Student: What surface of the target does this antibody Fv cover?

Tutor: The target is a Shewanella SDR family NAD(P)-dependent oxidoreductase, possibly just one domain of it. The Fv covers its N-terminal loop, a neighboring strand and the exposed sides of nearby helices. Every structure and outcome here is computed, not measured.

Student: These are the starting sequences.

Target: MTHTNISTSQHKVAIVTGASRGIGAATAKLLGAQGYSVCVNYHKQLQAAEQVVNDIKSAGGQAIAIQADVSKEVDVVRLFAETAQQLGVVTHLVNNVGVLFTQSKLVDMSLARFNRVMNTNASSCFLCCREAIKTMQAGSAIVNVSSAASRSGAPNEYIPVQLQSAGFRAA

Fv: VH: EVQLQQSGPELVKPGASVKISCKASGYTFTFFGYNWMKQSPEKSLEWIGEINAKNGETTDNQKFKAKATLTVDKSSSTAYMQLKSLTSEDSAVYYCARRHFNYWGQGTSVTVSS VL: DIVLTQSPASLAVSLGQRATISCRASESLLLRAYDQLQWYQQKPGQPPKVLIYAGYFLQSGVPARFSGSGSGTDFSLNIHPVEEDDIAMYFCQQLKSFPLTFGGGTKLEIK

A model of the two together, with the target as the first chain:
Amino acid sequence: MTHTNISTSQHKVAIVTGASRGIGAATAKLLGAQGYSVCVNYHKQLQAAEQVVNDIKSAGGQAIAIQADVSKEVDVVRLFAETAQQLGVVTHLVNNVGVLFTQSKLVDMSLARFNRVMNTNASSCFLCCREAIKTMQAGSAIVNVSSAASRSGAPNEYIPVQLQSAGFRAA
Amino acid sequence: EVQLQQSGPELVKPGASVKISCKASGYTFTFFGYNWMKQSPEKSLEWIGEINAKNGETTDNQKFKAKATLTVDKSSSTAYMQLKSLTSEDSAVYYCARRHFNYWGQGTSVTVSS
Amino acid sequence: DIVLTQSPASLAVSLGQRATISCRASESLLLRAYDQLQWYQQKPGQPPKVLIYAGYFLQSGVPARFSGSGSGTDFSLNIHPVEEDDIAMYFCQQLKSFPLTFGGGTKLEIK
Repeated sequence: MTHTNISTSQHKVAIVTGASRGIGAATAKLLGAQGYSVCVNYHKQLQAAEQVVNDIKSAGGQAIAIQADVSKEVDVVRLFAETAQQLGVVTHLVNNVGVLFTQSKLVDMSLARFNRVMNTNASSCFLCCREAIKTMQAGSAIVNVSSAASRSGAPNEYIPVQLQSAGFRAA
Repeated sequence: EVQLQQSGPELVKPGASVKISCKASGYTFTFFGYNWMKQSPEKSLEWIGEINAKNGETTDNQKFKAKATLTVDKSSSTAYMQLKSLTSEDSAVYYCARRHFNYWGQGTSVTVSS
Repeated sequence: DIVLTQSPASLAVSLGQRATISCRASESLLLRAYDQLQWYQQKPGQPPKVLIYAGYFLQSGVPARFSGSGSGTDFSLNIHPVEEDDIAMYFCQQLKSFPLTFGGGTKLEIK
């Protein structure tokens, strides 16, 4: 009698993408304070990501930092697999992928470069959502975060992570 | 800093029982399942079973179901395996490992002498 | 039960060369886009240490000269270049179906 080993988490495990600073870092710290085991994803800012992890651990939480370029499929697959190995199978995803454009930055950008940036952001969201769906269960969630400037036009606004947002239906 | 510390070597007589401990530190014990393996000299590893530290439920290899009983003690962050009715065939090194097997205890040698 | 057949049982390789260890499963190990196979190194008196997880991902802290390849039923562990520190036993393990099972092991020696 064969029984398939379907991995599920015995606790809440969150990946926060782009979590080394800004809204992502704040979100990671809040989730850690609420009892989540947190993967702090970063691309290049190792020291900043490690500081977020240390802040979570100092407050009694659990966290790790994992380097991944979430626009790359192989990196996203590894990000989720490594998180599962170290913290447990992912139950919550916070997509913190957003590009804040200023007027001066936009006027200096070619159409080709703009399209590459937008495609990268969309691919990152798609790849992370696809991986998260593979293991999600009742009570799991995906939260997509946009910058305050792109959503409201208000600079420096922090958007609280809604931990109960309806990303998935119960199976 | 994740560590699994197993109890020390056991020298026992046939028919006796032994209880091996696996104490976890550096993380929240109840977040993971705990697996037990047997390794006889010059033989491959055999999986004995897994216990869910949150609810105490086990998944057992039928081969070992009559031999081994898995338990946990949440208050001491310790997983246990009891081996009963020991024979010379049970002489081996026994390992505990945290689910996904990226962390293992150092092993516990059990020797059953006639 | 899923049977894992490792070959060869023993392998002698010159320093600097490539060692290739095979693990064949009696059925596909693919589960939800991941191959449920791990590779381990075990030195005498020590527990097994994960080298490769989910078929081909390198465990953190493991040298890049180790790599995993294959899919489905046929998997390989590659070591290139082989160094003296690599003298050990190597095991594959499937994590797809209970009971979880290991390969018979491969002993690597330096020629």

Numbering runs sequentially along each chain, with H: marking heavy-chain residues, L: light-chain residues and no prefix the target's. The first trial changes L:phenylalanine 57 to glutamate. How does it fare?

Tutor: It is strongly disfavored by the calculation. In CDR-L2, L:Phe57 lies against Val77, Arg78 and Ala81 on a target helix. The variant has no reliable pose, but this largely nonpolar patch probably suits a ring better than a charge, even with Arg78 nearby.

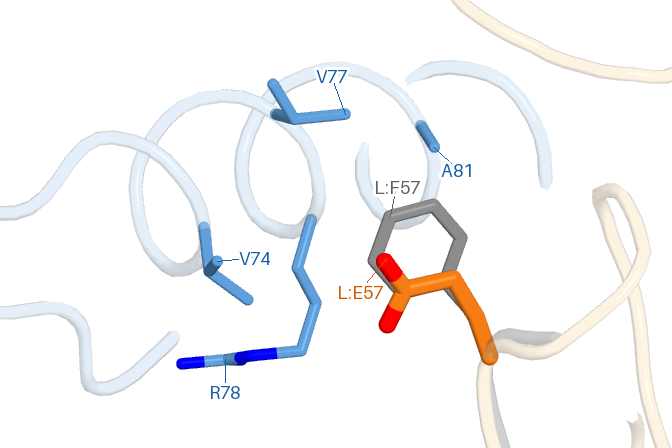
L:phenylalanine 57 to glutamate, overlaid on the earlier pose near Val77, Arg78 and Ala81, with the old side chain gray, the new one orange and target residues blue. Each close-up shows one of several predicted models, with close polar atoms joined by dashes; the text follows the consensus of the predictions, so the two can differ.

Student: What about L:alanine 33 to glutamine, in CDR-L1?

Tutor: That is predicted to strengthen binding, and it becomes the current lead. Alanine only rests against Lys134, while glutamine keeps that contact and adds a hydrogen bond, plausibly because its amide reaches the lysine's amino group. Elsewhere, H:Arg98 gains a bond to the Gln85 backbone and L:Phe57 slips off Ala81.

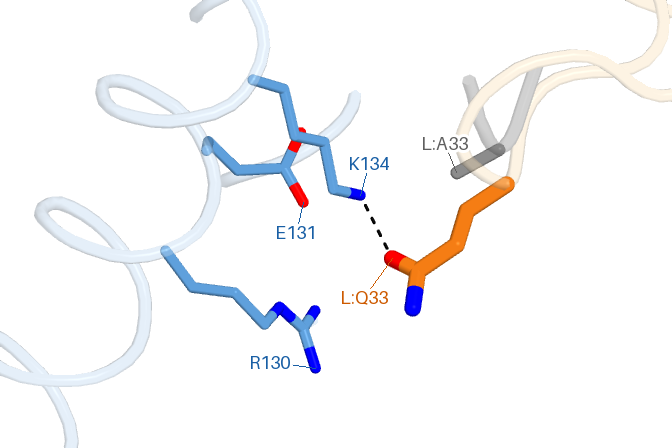
L:alanine 33 to glutamine, beside Glu131 and Lys134.

Student: And H:histidine 100 to arginine, in CDR-H3?

Tutor: The calculation favors it, so it joins the current lead. Histidine lies against Gln85; arginine does too, and also hydrogen-bonds to it, perhaps thanks to its longer reach. L:Phe57 regains Ala81, although H:Arg98 loses its new bond and H:Asn102 stops packing against Gln85.

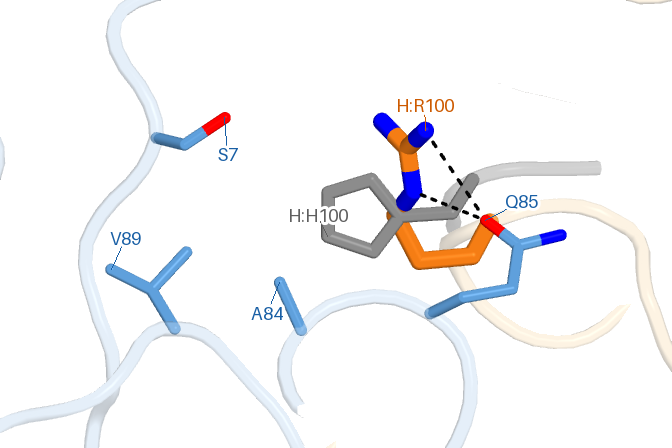
H:histidine 100 to arginine, with Ala84 and Gln85.

Student: What does H:tyrosine 27 to serine do, in CDR-H1?

Tutor: It is predicted to weaken binding. Either residue only grazes Gln62, and the H:Phe32 backbone even gains a hydrogen bond to Gln10, so the contacts don't explain the result. The tyrosine may support the loop's shape.

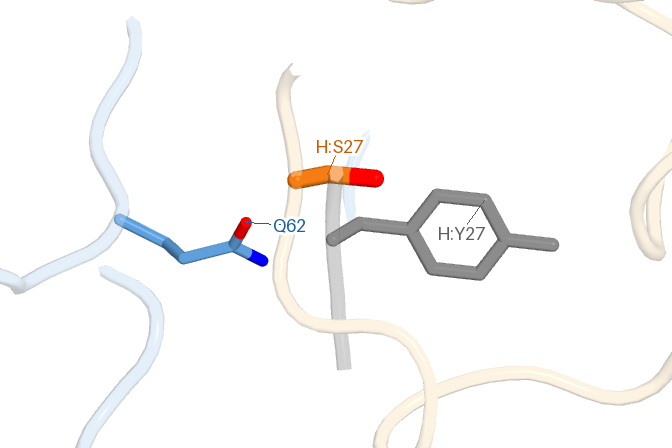
H:tyrosine 27 to serine, near Gln62.

Student: In the same loop, how about H:phenylalanine 31 to proline?

Tutor: This mutation is disfavored by the calculation. Phenylalanine contacts His11 and Gln62, whereas proline keeps only His11. Hydrogen bonds from H:Thr28 to Gln62 and from H:Lys54 to the Gln10 backbone also disappear. A large ring seems useful for spanning the target's loop and strand.

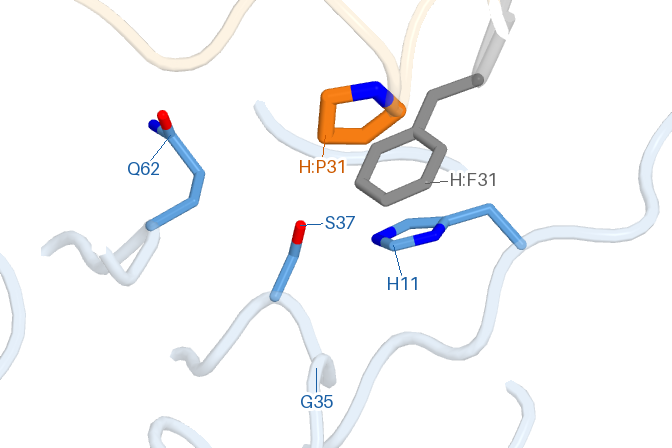
H:phenylalanine 31 to proline, with His11 and Gln62.

Student: Suppose we combine H:phenylalanine 31 to serine with L:phenylalanine 98 to leucine?

Tutor: Binding is predicted to weaken sharply. Besides the ring against His11 and Gln62, this removes a CDR-L3 ring lying along Thr4 and Asn5, from a residue whose backbone pairs with that of His3. No trustworthy pose emerges. Lost packing is a reasonable guess, but the blame can't be divided between the mutations.

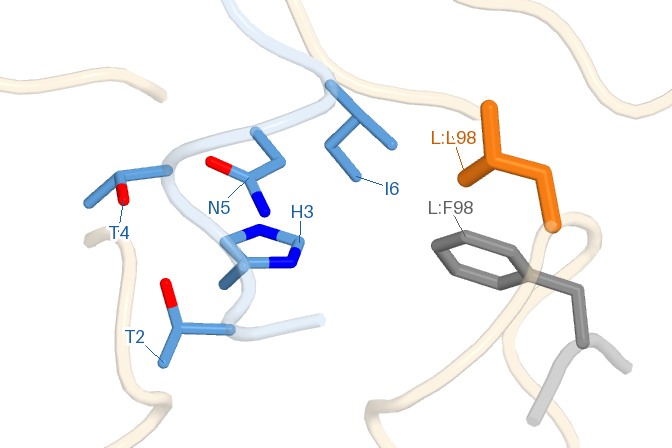
L:phenylalanine 98 to leucine, alongside His3, Thr4 and Asn5.

Student: What happens with L:leucine 95 to threonine, also in CDR-L3?

Tutor: Predicted binding is essentially unchanged, and the current lead stays. Both residues bond to Asn5 through their backbone, which needs no particular side chain. H:Arg100 trades its Gln85 hydrogen bond for contact with Ala84, and the H:Phe32 backbone bonds to Gln10, changes that may roughly cancel.

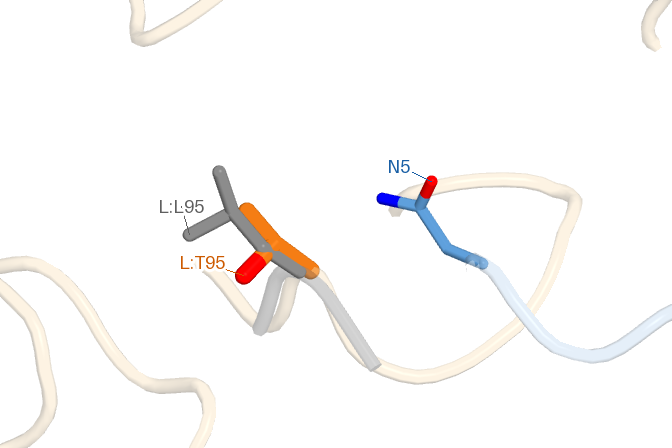
L:leucine 95 to threonine, next to Asn5.

Student: And L:leucine 95 to phenylalanine?

Tutor: The calculation disfavors it. The ring reaches Ile6, but the backbone bond to Asn5 goes. L:Leu31 also leaves Thr4, L:Tyr34 leaves Val77, and H:Lys54 loses its bond to Gln10. I infer that the ring is too bulky here and disturbs the surrounding fit.

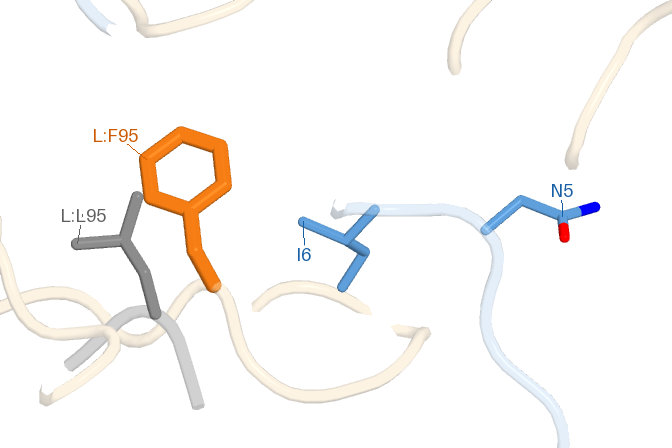
L:leucine 95 to phenylalanine, near Asn5 and Ile6.

Student: What of L:leucine 95 to valine together with L:leucine 100 to isoleucine?

Tutor: The pair is favored by the calculation and carried into the current lead. L:Val95 contacts Ile6, and its backbone bonds to Thr4 instead of Asn5. L:Ile100 settles against Thr4, where leucine merely brushed Asn5. Asn5 now bonds to H:Glu50 and lies against H:Arg99, while the H:Phe32 backbone bonds to Gln10.

In exchange, L:Leu31 leaves Thr4, and the backbone pairings of L:Lys96 with Asn5 and L:Phe98 with His3 give way. These compact, branched side chains may seat the target's N-terminus better, though neither can be credited alone.

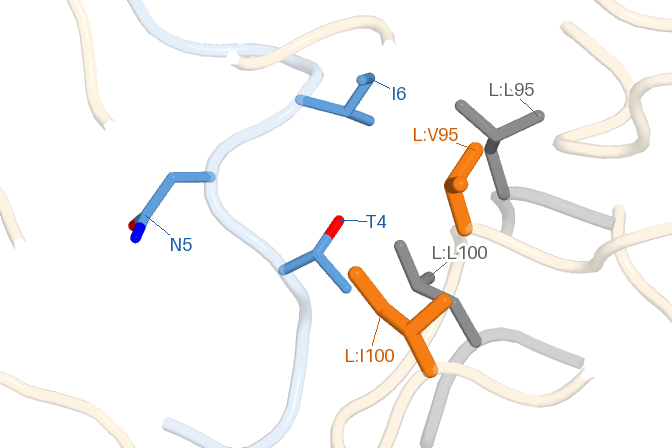
L:leucine 95 to valine and L:leucine 100 to isoleucine, with Thr4, Asn5 and Ile6.

Student: How about H:phenylalanine 32 to tyrosine plus H:alanine 53 to serine?

Tutor: They make little difference to predicted binding and aren't kept. Tyrosine retains the contacts with Gln10, His11 and Leu87 and adds a hydrogen bond to the Leu87 backbone. In CDR-H2, serine bonds to Gln10, which alanine hardly reached. But H:Thr28 loses its bond to Gln62, and the new hydroxyls may only be exchanging water for protein partners.

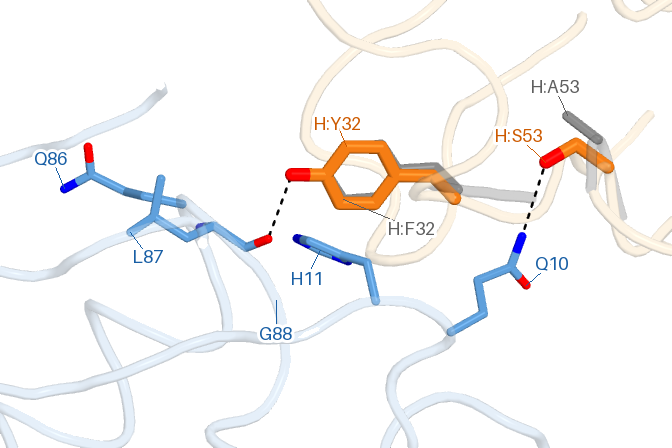
H:phenylalanine 32 to tyrosine and H:alanine 53 to serine, with Gln10, His11 and Leu87.

Student: What does H:phenylalanine 31 to glutamine give?

Tutor: A large predicted weakening of binding. In the current lead, the ring rests on His11 and Gln62, and the residue's backbone bonds to His11. With glutamine the pose is uncertain; presumably a flexible polar chain can't replace that broad, flat surface.

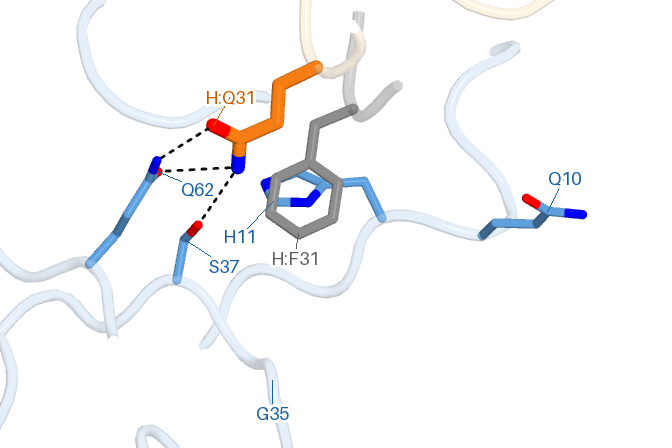
H:phenylalanine 31 to glutamine, near His11 and Gln62.

Student: And H:lysine 54 to proline, in CDR-H2?

Tutor: The calculation disfavors it heavily. Lysine lies against Gln10 and bonds to its backbone, while proline makes no lasting contact. The pose shifts, breaking the backbone bonds from H:Thr30 and H:Phe32 to Gln10 and a bond from H:Arg100 to the Ile6 backbone. Proline lacks a hydrogen-bond donor and may also distort the loop.

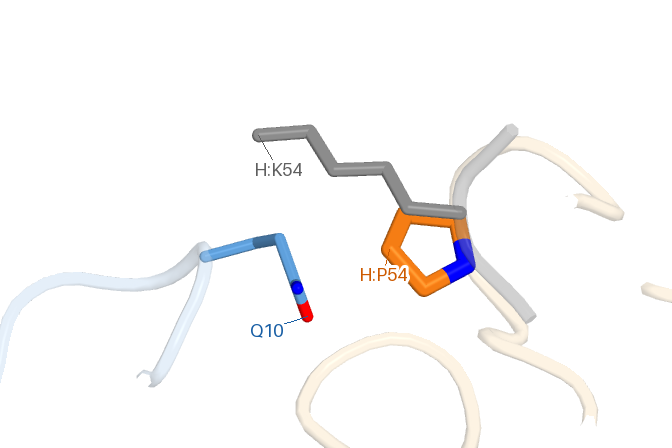
H:lysine 54 to proline, beside Gln10.

Student: What about L:arginine 32 to lysine with L:phenylalanine 57 to glycine?

Tutor: Together they are predicted to weaken binding greatly, and no dependable pose is found. L:Arg32 only skims Ser7 and Lys134, whereas L:Phe57 covers Val77, Arg78 and Ala81. Losing the ring is the likelier cause, in line with the glutamate result, but this trial doesn't isolate it.

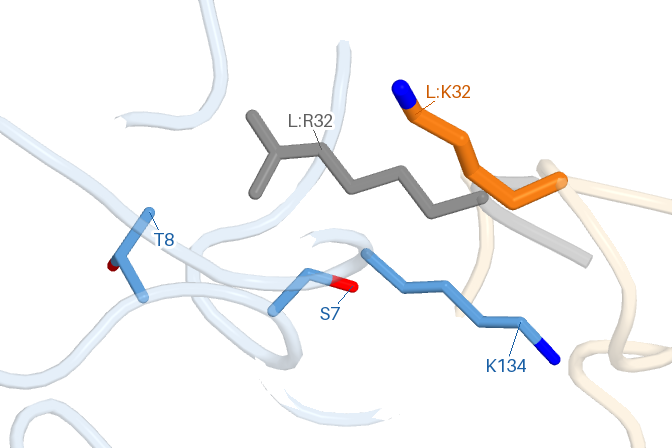
L:arginine 32 to lysine, overlaid on the earlier pose near Ser7 and Lys134.

Student: And L:phenylalanine 98 to isoleucine?

Tutor: It is strongly disfavored by the calculation. In the current lead, phenylalanine lies along His3 and Thr4, and its backbone pairs with that of Thr2. Isoleucine keeps only His3. H:Glu50 also loses Asn5, and H:Lys54 loses Gln10, suggesting that the ring helps position the whole N-terminal loop.

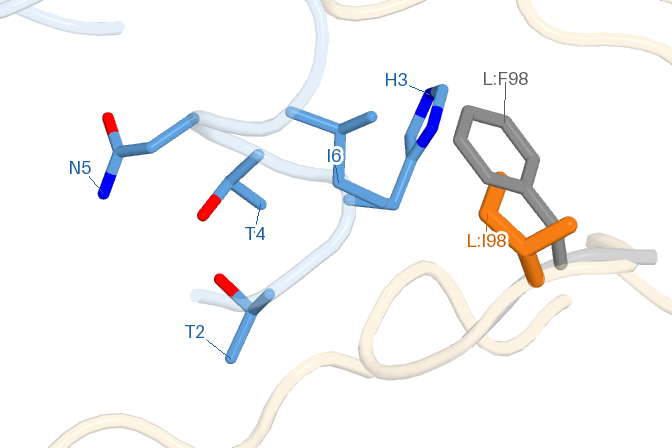
L:phenylalanine 98 to isoleucine, with Thr2, His3 and Thr4.

Student: Which design is best overall?

Tutor: The one carrying L:Gln33, H:Arg100, L:Val95 and L:Ile100. It is predicted to bind far more strongly than the start, and its interface is modelled with confidence.

Final Fv: VH: EVQLQQSGPELVKPGASVKISCKASGYTFTFFGYNWMKQSPEKSLEWIGEINAKNGETTDNQKFKAKATLTVDKSSSTAYMQLKSLTSEDSAVYYCARRRFNYWGQGTSVTVSS VL: DIVLTQSPASLAVSLGQRATISCRASESLLLRQYDQLQWYQQKPGQPPKVLIYAGYFLQSGVPARFSGSGSGTDFSLNIHPVEEDDIAMYFCQQVKSFPITFGGGTKLEIK

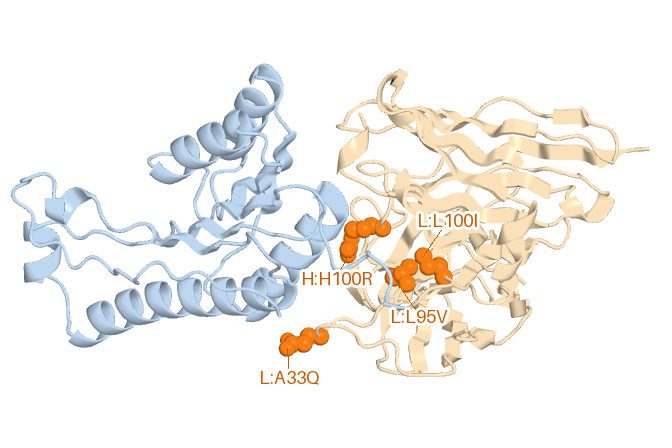
The whole final complex, with the target pale blue, the binder pale orange and side chains that differ from the start as orange spheres.

Student: So what does this target want from a binder?

Tutor: The predictions favor aromatic rings at H:Phe31 against His11 and Gln62, at L:Phe57 over Val77, Arg78 and Ala81, and at L:Phe98 along His3 and Thr4. They favor long polar side chains at L:Gln33 for Lys134, H:Arg100 for Gln85 and H:Lys54 for Gln10. Compact, branched L:Val95 and L:Ile100, taken together, suit Thr4 and Ile6, and H:Tyr27 is worth keeping despite its slight contact.

They argue against smaller or polar replacements for those rings, a bulky ring at L:95, and proline at H:31 or H:54. Extra hydrogen bonds alone don't guarantee a predicted gain.